Student: The target is a toxin from Bacteroidota, with this sequence: MANYLLSKKATKDLSEIWNYTFDIWSETQADNYYMMLLDACQDISEKKIKGKKYPEIASTVLGARIGQHIVFYKWVSPSRIIVARILHSRMDLRNRILE

The starting minibinder is: NMSRADVLFLLNAVLPDGDADPEQVRVVLEHIVREGGASLVSESDLDKYAPEDKERVLDFFRRQ

Predicted structure:
């Protein structure tokens, strides 16, 4: 069964995204965006969304742009990914991923 | 093929601040070993992690 693992760092990223979205828009919009990001993680594990390579980070790291964020992940089996970070697409990715 | 940077990326994802999820650690370590990555990192690469996490990684790799 295809699935994803959400790292502790990625879980924190999601919480910060939810808080930011809540502050700017609304609780409903924050919930919807949060669920969209989680649905995208599942879709990536099912190969419905294909990320691009980010070799500047590591040779097999992938990133998928979902809304205003990039979901950074790696395959850890043919049917499972680990989501390492979910970062805004305009961030300095090199420094932020290693934090 | 797994690089040193790939191994470090994976370890950073599952060992960030203590209180690691044992399931995620096991999945990642098994993947690293399966792909031949255990030899790509040294003990000193693990110094930034909590001592017990460092020892768990080293013990896991040693058993392989």
């Amino acid at each position: 069964m295809a699935n994803y693992l959400l790292s502790k760092k990625a879980t924190k990223d999601l919480s910060e995204i939810w808080n930011y979205t809540f502050d700017i828009w609304s609780e409903t919009q924050a919930d919807n965006y949060y669920m969209m990001l989680l649905d995208a993680c599942q879709d990536i594990s099912e190969k419905k969304i294909k990320g691009k390579k980010y070799p500047e980070i590591a040779s097999t790291v992938l990133g998928a742009r979902i809304g205003q964020h990039i979901v950074f992940y790696k395959w850890v089996s043919p049917s499972r990914i680990i989501v390492a970070r979910i970062l805004h697409s305009r961030m300095d990715l090199r420094n932020r991923i290693l934090e | 093929n797994m690089s040193r940077a790939d191994v470090l990326f994976l370890l950073n994802a599952v060992l960030p601040d203590g209180d690691a999820d044992p399931e995620q650690v096991r999945v990642v370590l098994e993947h690293i070993v399966r792909e031949g990555g255990a030899s790509l990192v040294s003990e000193s690469d693990l110094d930034k992690y909590a001592p017990e996490d460092k020892e768990r990684v080293l013990d896991f790799f040693r058993r392989q």

Tutor: All structures and binding outcomes here are computed predictions, not measurements.

Student: The first step mutates binder asparagine 12 to glutamate and glutamine 24 to methionine. Asn12 grazes target Lys9 and Leu98, while Gln24 rests on target Leu5 and hydrogen-bonds to the Leu6 backbone. Would you expect this to destabilise the complex?

Tutor: Yes, the complex is likely destabilised, so the starting design stays. The variant has no reliable pose. Methionine cannot keep glutamine's hydrogen bond, but the cause is uncertain.

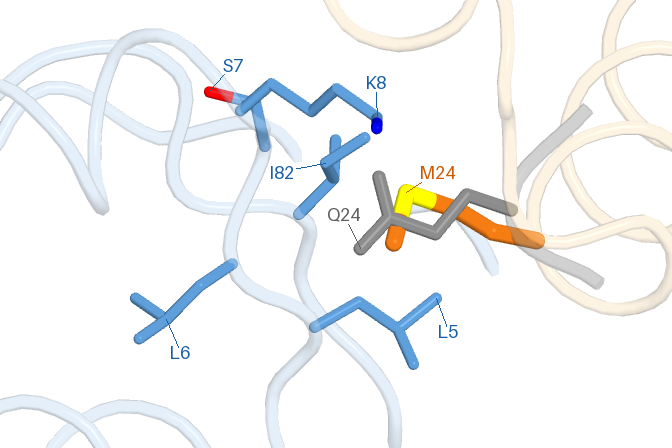
Glutamine 24 to methionine near target Leu5, Leu6 and Ile82, with the old side chain gray, the new one orange and target residues blue. Here and below, any dashes link polar atoms that lie close in one sampled model; the discussion ignores those that don't recur across predictions.

Student: Binder Val14 just reaches target Ile82. Would valine 14 to tyrosine, with glutamine 24 to glycine beside target Leu5 and Leu6, count as affinity-maturing?

Tutor: No, predicted affinity erodes sharply, and the binder's placement is uncertain. Tyrosine may be too bulky, while glycine removes a contacting side chain and may loosen the second helix.

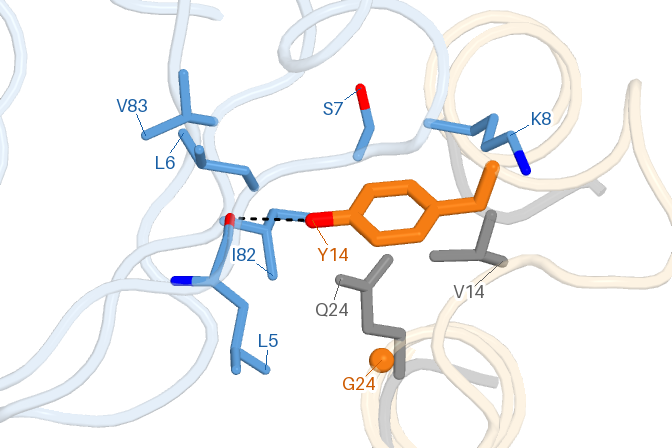
Valine 14 to tyrosine and glutamine 24 to glycine, with target Leu5, Leu6, Ile82 and Val83.

Student: Binder Phe9 nestles among target Ile57, Val61, Lys74, Ala84 and Ile97, and binder Asp21 brushes target Lys8. Judge phenylalanine 9 to glutamate with aspartate 21 to glutamate: does binding drop?

Tutor: Yes, predicted binding drops steeply, with no dependable pose. Burying a charge in that largely hydrophobic pocket is the likelier problem, though the two mutations are not separated.

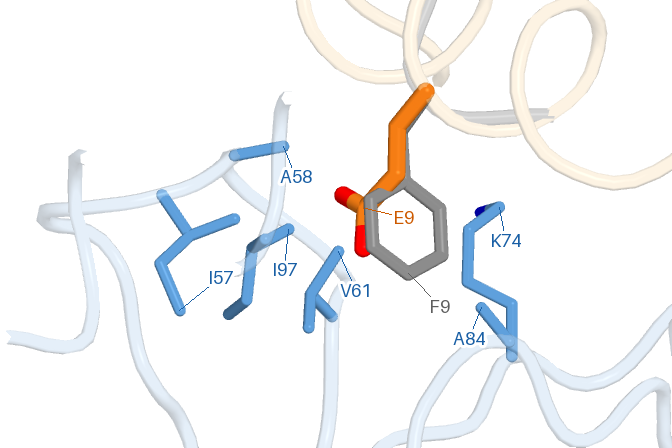
Phenylalanine 9 to glutamate, overlaid on the earlier pose among target Ile57, Val61, Ala84 and Ile97.

Student: Binder Val27 lies against target Leu5 and Val76, while binder Lys48 has no lasting contact. True or false: valine 27 to isoleucine with lysine 48 to arginine would boost affinity.

Tutor: True, predicted affinity goes up, making this the best design so far. Ile27, on the second helix, keeps both partners, and Arg48, in a loop, grazes target Leu98. Isoleucine's extra carbon may fill the hydrophobic patch better, but either mutation could be responsible.

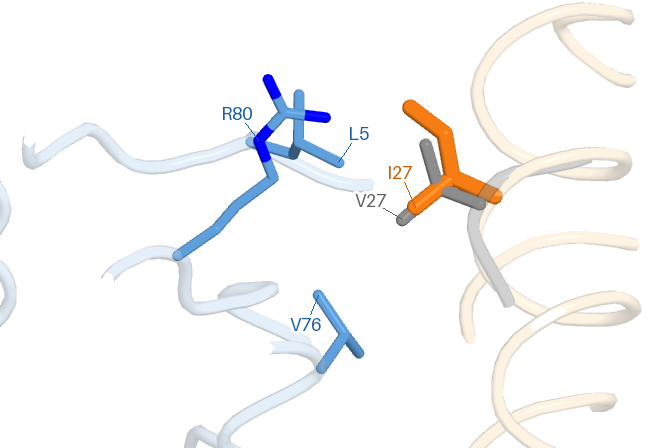
Valine 27 to isoleucine beside target Leu5, Val76 and Arg80.

Student: In that design, binder Asp6 hydrogen-bonds to the backbones and side chains of target Ser59 and Thr60, and leans on Ala58, Thr60 and Lys74. Binder Asn12 makes a backbone hydrogen bond to target Lys9. Would aspartate 6 to threonine with asparagine 12 to aspartate be a gain or a loss?

Tutor: A large predicted loss, leaving no trustworthy pose. Threonine is uncharged and has less reach, so it probably cannot sustain aspartate's hydrogen bonds. Asp12 may contribute too.

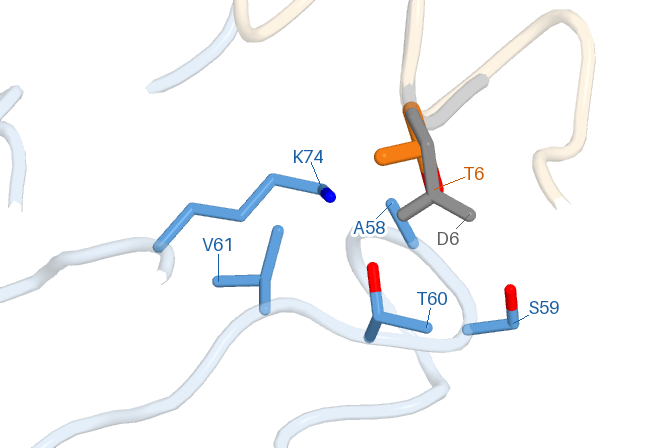
Aspartate 6 to threonine, overlaid on the earlier pose beside target Ser59, Thr60 and Lys74.

Student: Binder Asn1 skims target Ser59 and Thr60, and Phe9 fills the target's hydrophobic pocket. Would asparagine 1 to glutamate with phenylalanine 9 to alanine be a step backward?

Tutor: Yes, modelled binding worsens greatly. The new contacts are unresolved, but alanine would presumably leave most of the ring's space empty.

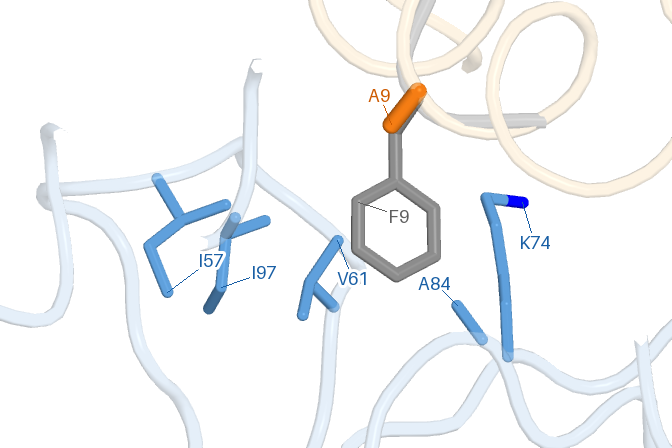
Phenylalanine 9 to alanine, overlaid on the earlier pose among target Ile57, Val61, Ala84 and Ile97.

Student: Take asparagine 12 to aspartate and aspartate 21 to threonine, where the binder bonds to target Lys9 and brushes Lys8, respectively. Would you expect a less stable complex?

Tutor: Yes, it is likely far less stable. An acid near a lysine sounds attractive, yet both variants carrying Asp12 fare badly. Without a credible pose, the contacts cannot say why.

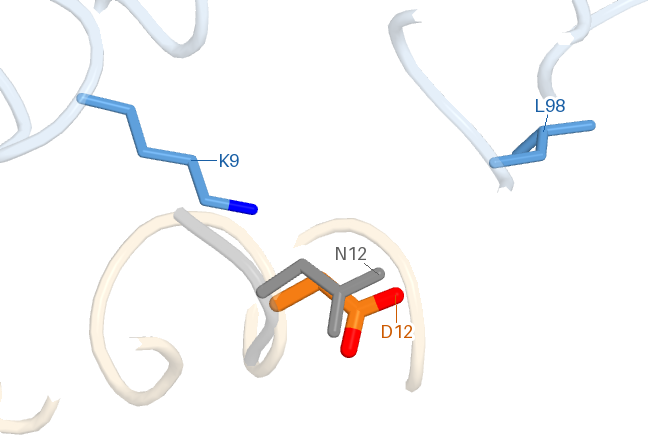
Asparagine 12 to aspartate beside target Lys9 and Leu98.

Student: Would asparagine 12 to methionine with glutamine 24 to lysine mature affinity? These alter the binder's contacts with target Lys9 and with Leu5 and Leu6.

Tutor: No, computed affinity erodes severely, and no clear binding mode emerges. Lysine may be unwelcome near target Lys8, though Met12 could share the blame.

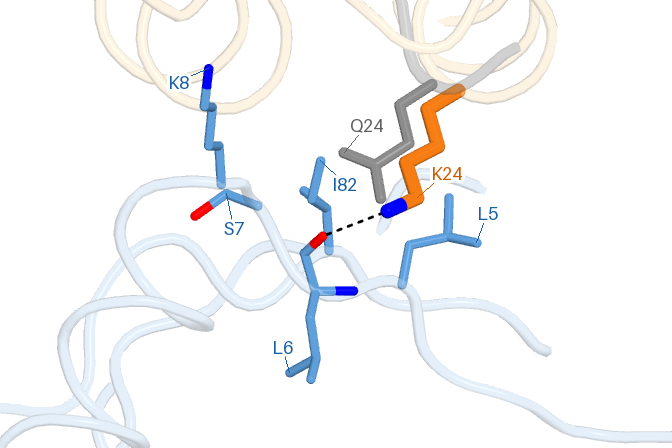
Glutamine 24 to lysine beside target Leu5, Leu6, Lys8 and Ile82.

Student: Judge valine 14 to threonine with aspartate 21 to leucine, at binder positions only lightly touching target Ile82 and Lys8. Does binding drop?

Tutor: Yes, it is predicted to drop a long way, with no settled pose. Such faint contacts hardly explain that. Perhaps changing polarity at these positions disturbs the binder's own fold.

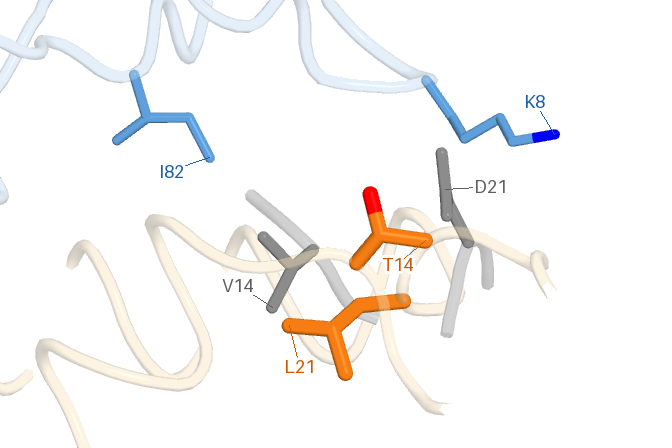
Valine 14 to threonine and aspartate 21 to leucine, overlaid on the earlier pose near target Ile82 and Lys8.

Student: Binder Met2 grazes target Lys74, and binder Leu10 presses against the same lysine. True or false: methionine 2 to glutamate with leucine 10 to alanine would boost affinity.

Tutor: True, predicted affinity rises greatly, and this becomes the best design so far. Glu2 forms a salt bridge with target Lys74, which Ala10 still touches. Binder Asp6 gains packing against target Ser59 and binder Ile27 against target Arg80, while binder His31 loses its hydrogen bond to the target's Trp75 backbone. Charge pairing may help, and the smaller alanine may let the first helix settle closer, but their shares are unknown.

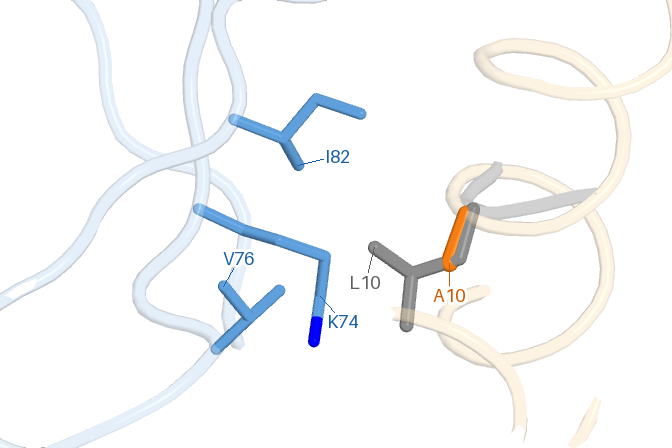
Leucine 10 to alanine beside target Lys74, Val76 and Ile82.

Student: On this new background, binder Asn12 still bonds to target Lys9, and binder Gln24 meets target Leu5 and Leu6. Would asparagine 12 to glutamate with glutamine 24 to methionine now be a gain or a loss?

Tutor: Neither, by prediction, so they are not kept. Glu12 makes a salt bridge with target Lys9, and Met24 trades the hydrogen bond for packing across target Leu5, Leu6 and Ile82. Binder Ala13 and Pro16 lose touch with target Ala84 and Lys8, so the changes may cancel. This pair sets the starting design back, which suggests that tolerance depends on the rest of the interface.

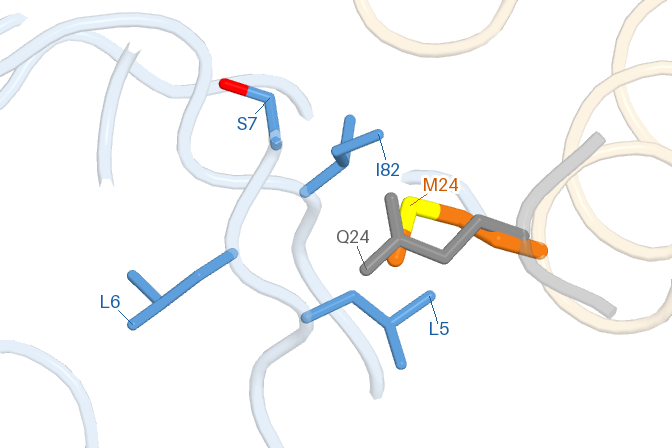
Glutamine 24 to methionine beside target Leu5, Leu6, Ser7 and Ile82.

Student: Suppose glutamine 24 to methionine comes instead with aspartate 17 to glutamate, at a binder loop position without a steady target partner. Is that a step backward?

Tutor: No, the prediction is more like standing still. Glu17 finds no partner either, and Met24 again lies against target Leu5, Leu6 and Ile82, plausibly making up for the missing hydrogen bond.

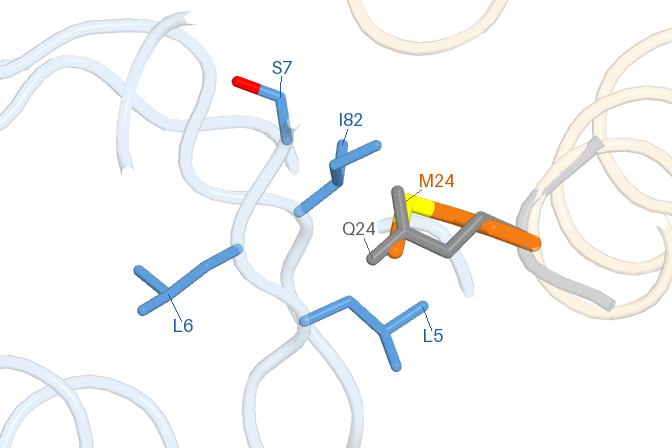
Glutamine 24 to methionine, with target Leu5, Leu6 and Ile82 alongside.

Student: Would you expect glutamine 24 to methionine with serine 44 to alanine to destabilise the complex? Ser44, on the binder's third helix, makes no regular target contact.

Tutor: No, stability likely stays about the same. Ala44 remains off the interface and Met24 repeats its packing. Methionine and glutamine look interchangeable on this background, and the best design so far keeps Gln24.

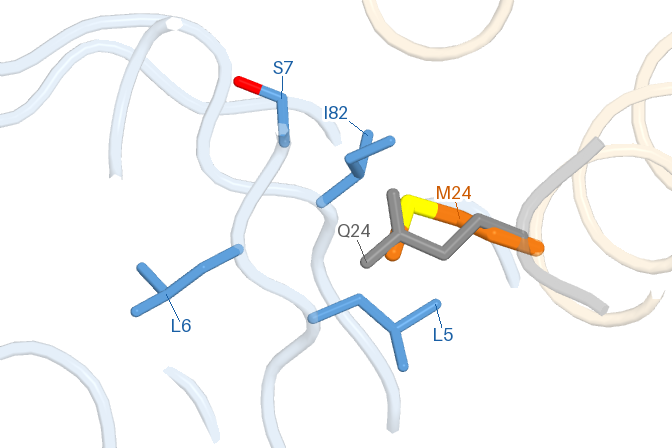
Target Leu5, Leu6, Ser7 and Ile82 around the glutamine 24 to methionine mutation.

Student: Binder Asp6 hydrogen-bonds to target Ser59 and Thr60, and binder Arg34 to the target's Val76 backbone. Would aspartate 6 to asparagine with arginine 34 to glutamate be affinity-maturing?

Tutor: No, expected affinity erodes badly. Asn6 keeps the hydrogen bonds but packs only against target Thr60, Glu34 loses contact, and binder Asn12 adds a hydrogen bond to target Lys9. A neutral amide may hold that target loop less firmly, and glutamate cannot donate arginine's hydrogen bond. Either could matter.

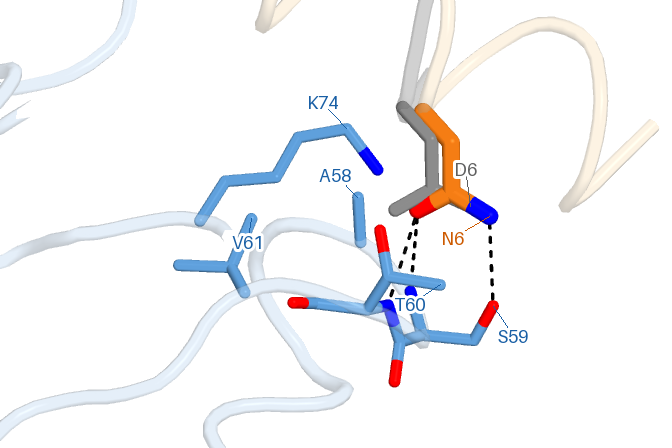
Aspartate 6 to asparagine beside target Ala58, Ser59 and Thr60.

Student: Binder Phe9 occupies the hydrophobic pocket, and binder Asp19 forms a salt bridge with target Lys8. Judge phenylalanine 9 to serine with aspartate 19 to threonine: does binding drop?

Tutor: Yes, modelled binding drops heavily, and the binder cannot be placed reliably. Serine is probably too small and polar for the pocket, and threonine has no charge to pair with the lysine.

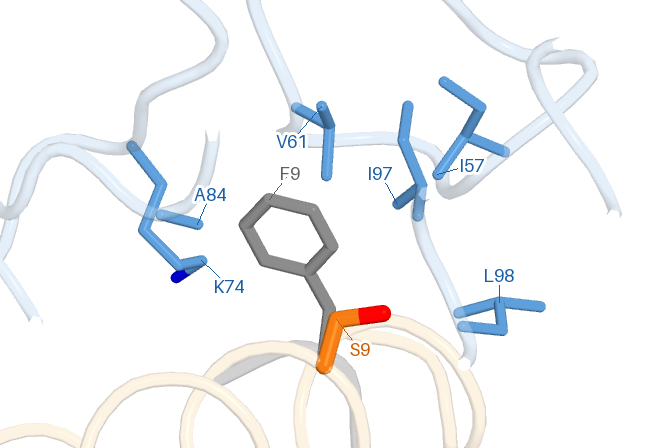
Phenylalanine 9 to serine, overlaid on the earlier pose among target Ile57, Val61, Ala84 and Ile97.

Student: Binder Glu2 pairs with target Lys74, and binder Asn12 has its backbone bond to target Lys9. True or false: glutamate 2 to aspartate with asparagine 12 to phenylalanine would boost affinity.

Tutor: False; predicted affinity goes down. Phe12 keeps the backbone bond and lies against target Lys9, Ile97, Leu98 and Glu99, while binder Leu15 gains a backbone bond to that lysine. Asp2, however, loses the salt bridge, probably because it is too short. That may outweigh the added contacts.

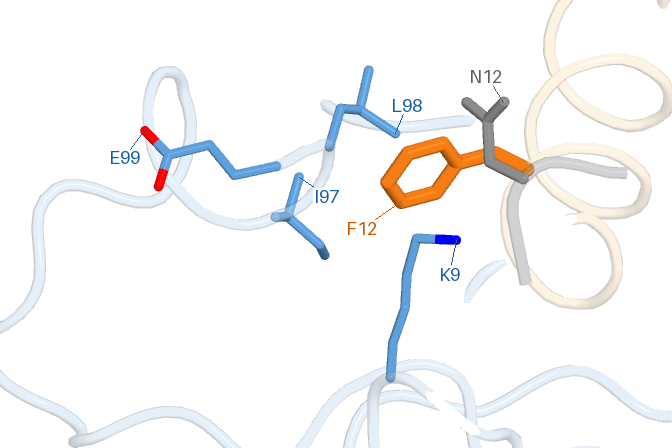
Asparagine 12 to phenylalanine beside target Lys9, Ile97, Leu98 and Glu99.

Student: Binder Ser3 lightly touches target Ser59. Would serine 3 to alanine, with phenylalanine 9 to proline at the hydrophobic pocket, be a step backward?

Tutor: Yes, computed binding is far worse, with no convincing pose. Proline removes the aromatic ring and probably distorts the first helix as well.

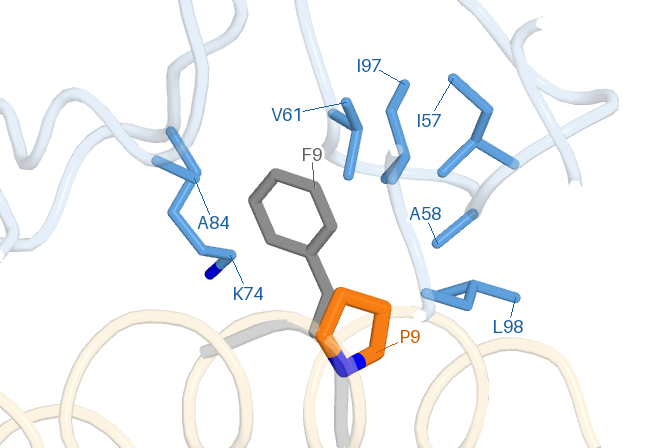
Phenylalanine 9 to proline, overlaid on the earlier pose among target Ile57, Val61, Ala84 and Ile97.

Student: Binder Glu2 bridges to target Lys74, and binder Ile27 touches target Leu5, Val76 and Arg80. Would you expect glutamate 2 to methionine with isoleucine 27 to valine to destabilise the complex?

Tutor: Yes, it is likely much destabilised. Met2 only grazes the lysine, and Val27 no longer reaches target Arg80. Binder Ala10 and Arg48 remain, so the salt bridge, the larger side chain at 27, or both appear important.

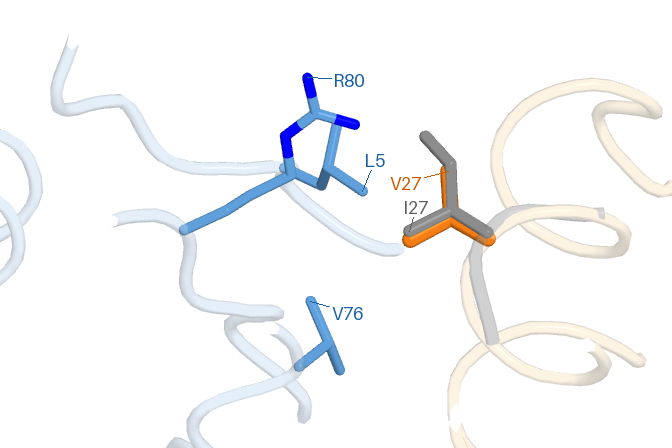
Isoleucine 27 to valine beside target Leu5, Val76 and Arg80.

Student: Binder Glu2 and Ala10 both contact target Lys74. Would glutamate 2 to threonine with alanine 10 to asparagine be a gain or a loss?

Tutor: A large loss in predicted binding, with the pose left uncertain. Threonine cannot form the salt bridge, and asparagine may suit a close-packed helical position poorly.

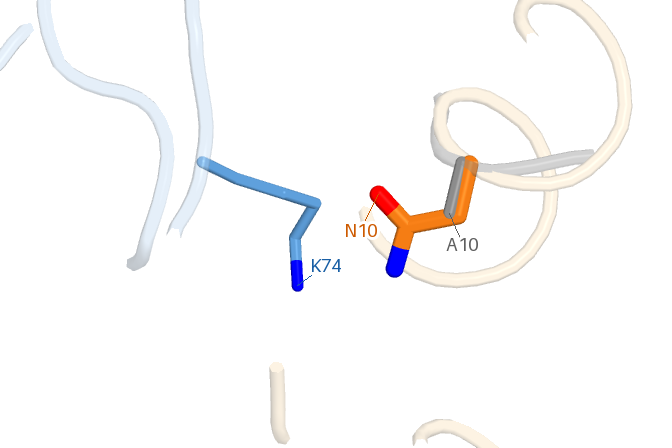
Alanine 10 to asparagine, overlaid on the earlier pose beside target Lys74.

Student: Which design comes out best overall?

Tutor: The one carrying methionine 2 to glutamate, leucine 10 to alanine, valine 27 to isoleucine and lysine 48 to arginine. It is predicted to bind far better than the start, with a confidently modelled interface. Its sequence is: NESRADVLFALNAVLPDGDADPEQVRIVLEHIVREGGASLVSESDLDRYAPEDKERVLDFFRRQ

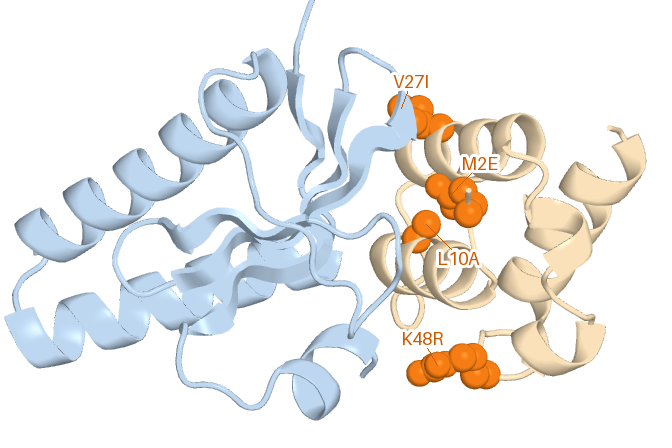
The whole final complex, with the target pale blue, the binder pale orange and side chains that differ from the start as orange spheres.

Student: So what does this target want from a binder?

Tutor: Around the binder's first helix, the predictions favor Phe9 in the pocket lined by target Ile57, Val61, Ala84 and Ile97, and Asp6 hydrogen-bonding to target Ser59 and Thr60. At target Lys74, they favor a long acid, Glu2, together with a small Ala10.

On the second helix, they favor hydrophobic Ile27 against target Leu5, Val76 and Arg80, with binder His31 and Arg34 bonding to the Val76 backbone. Position 24 takes glutamine or, in the improved design, methionine. Between the helices, binder Asp19 supplies a negative charge for target Lys8.

They disfavor variants that lose the ring at 9, replace Asp6 or Glu2, or carry aspartate at 12 or glycine or lysine at 24. Variants altered at 14 or 21 also fare poorly, despite faint contacts there. Since every step pairs two mutations, each single-position preference remains an inference.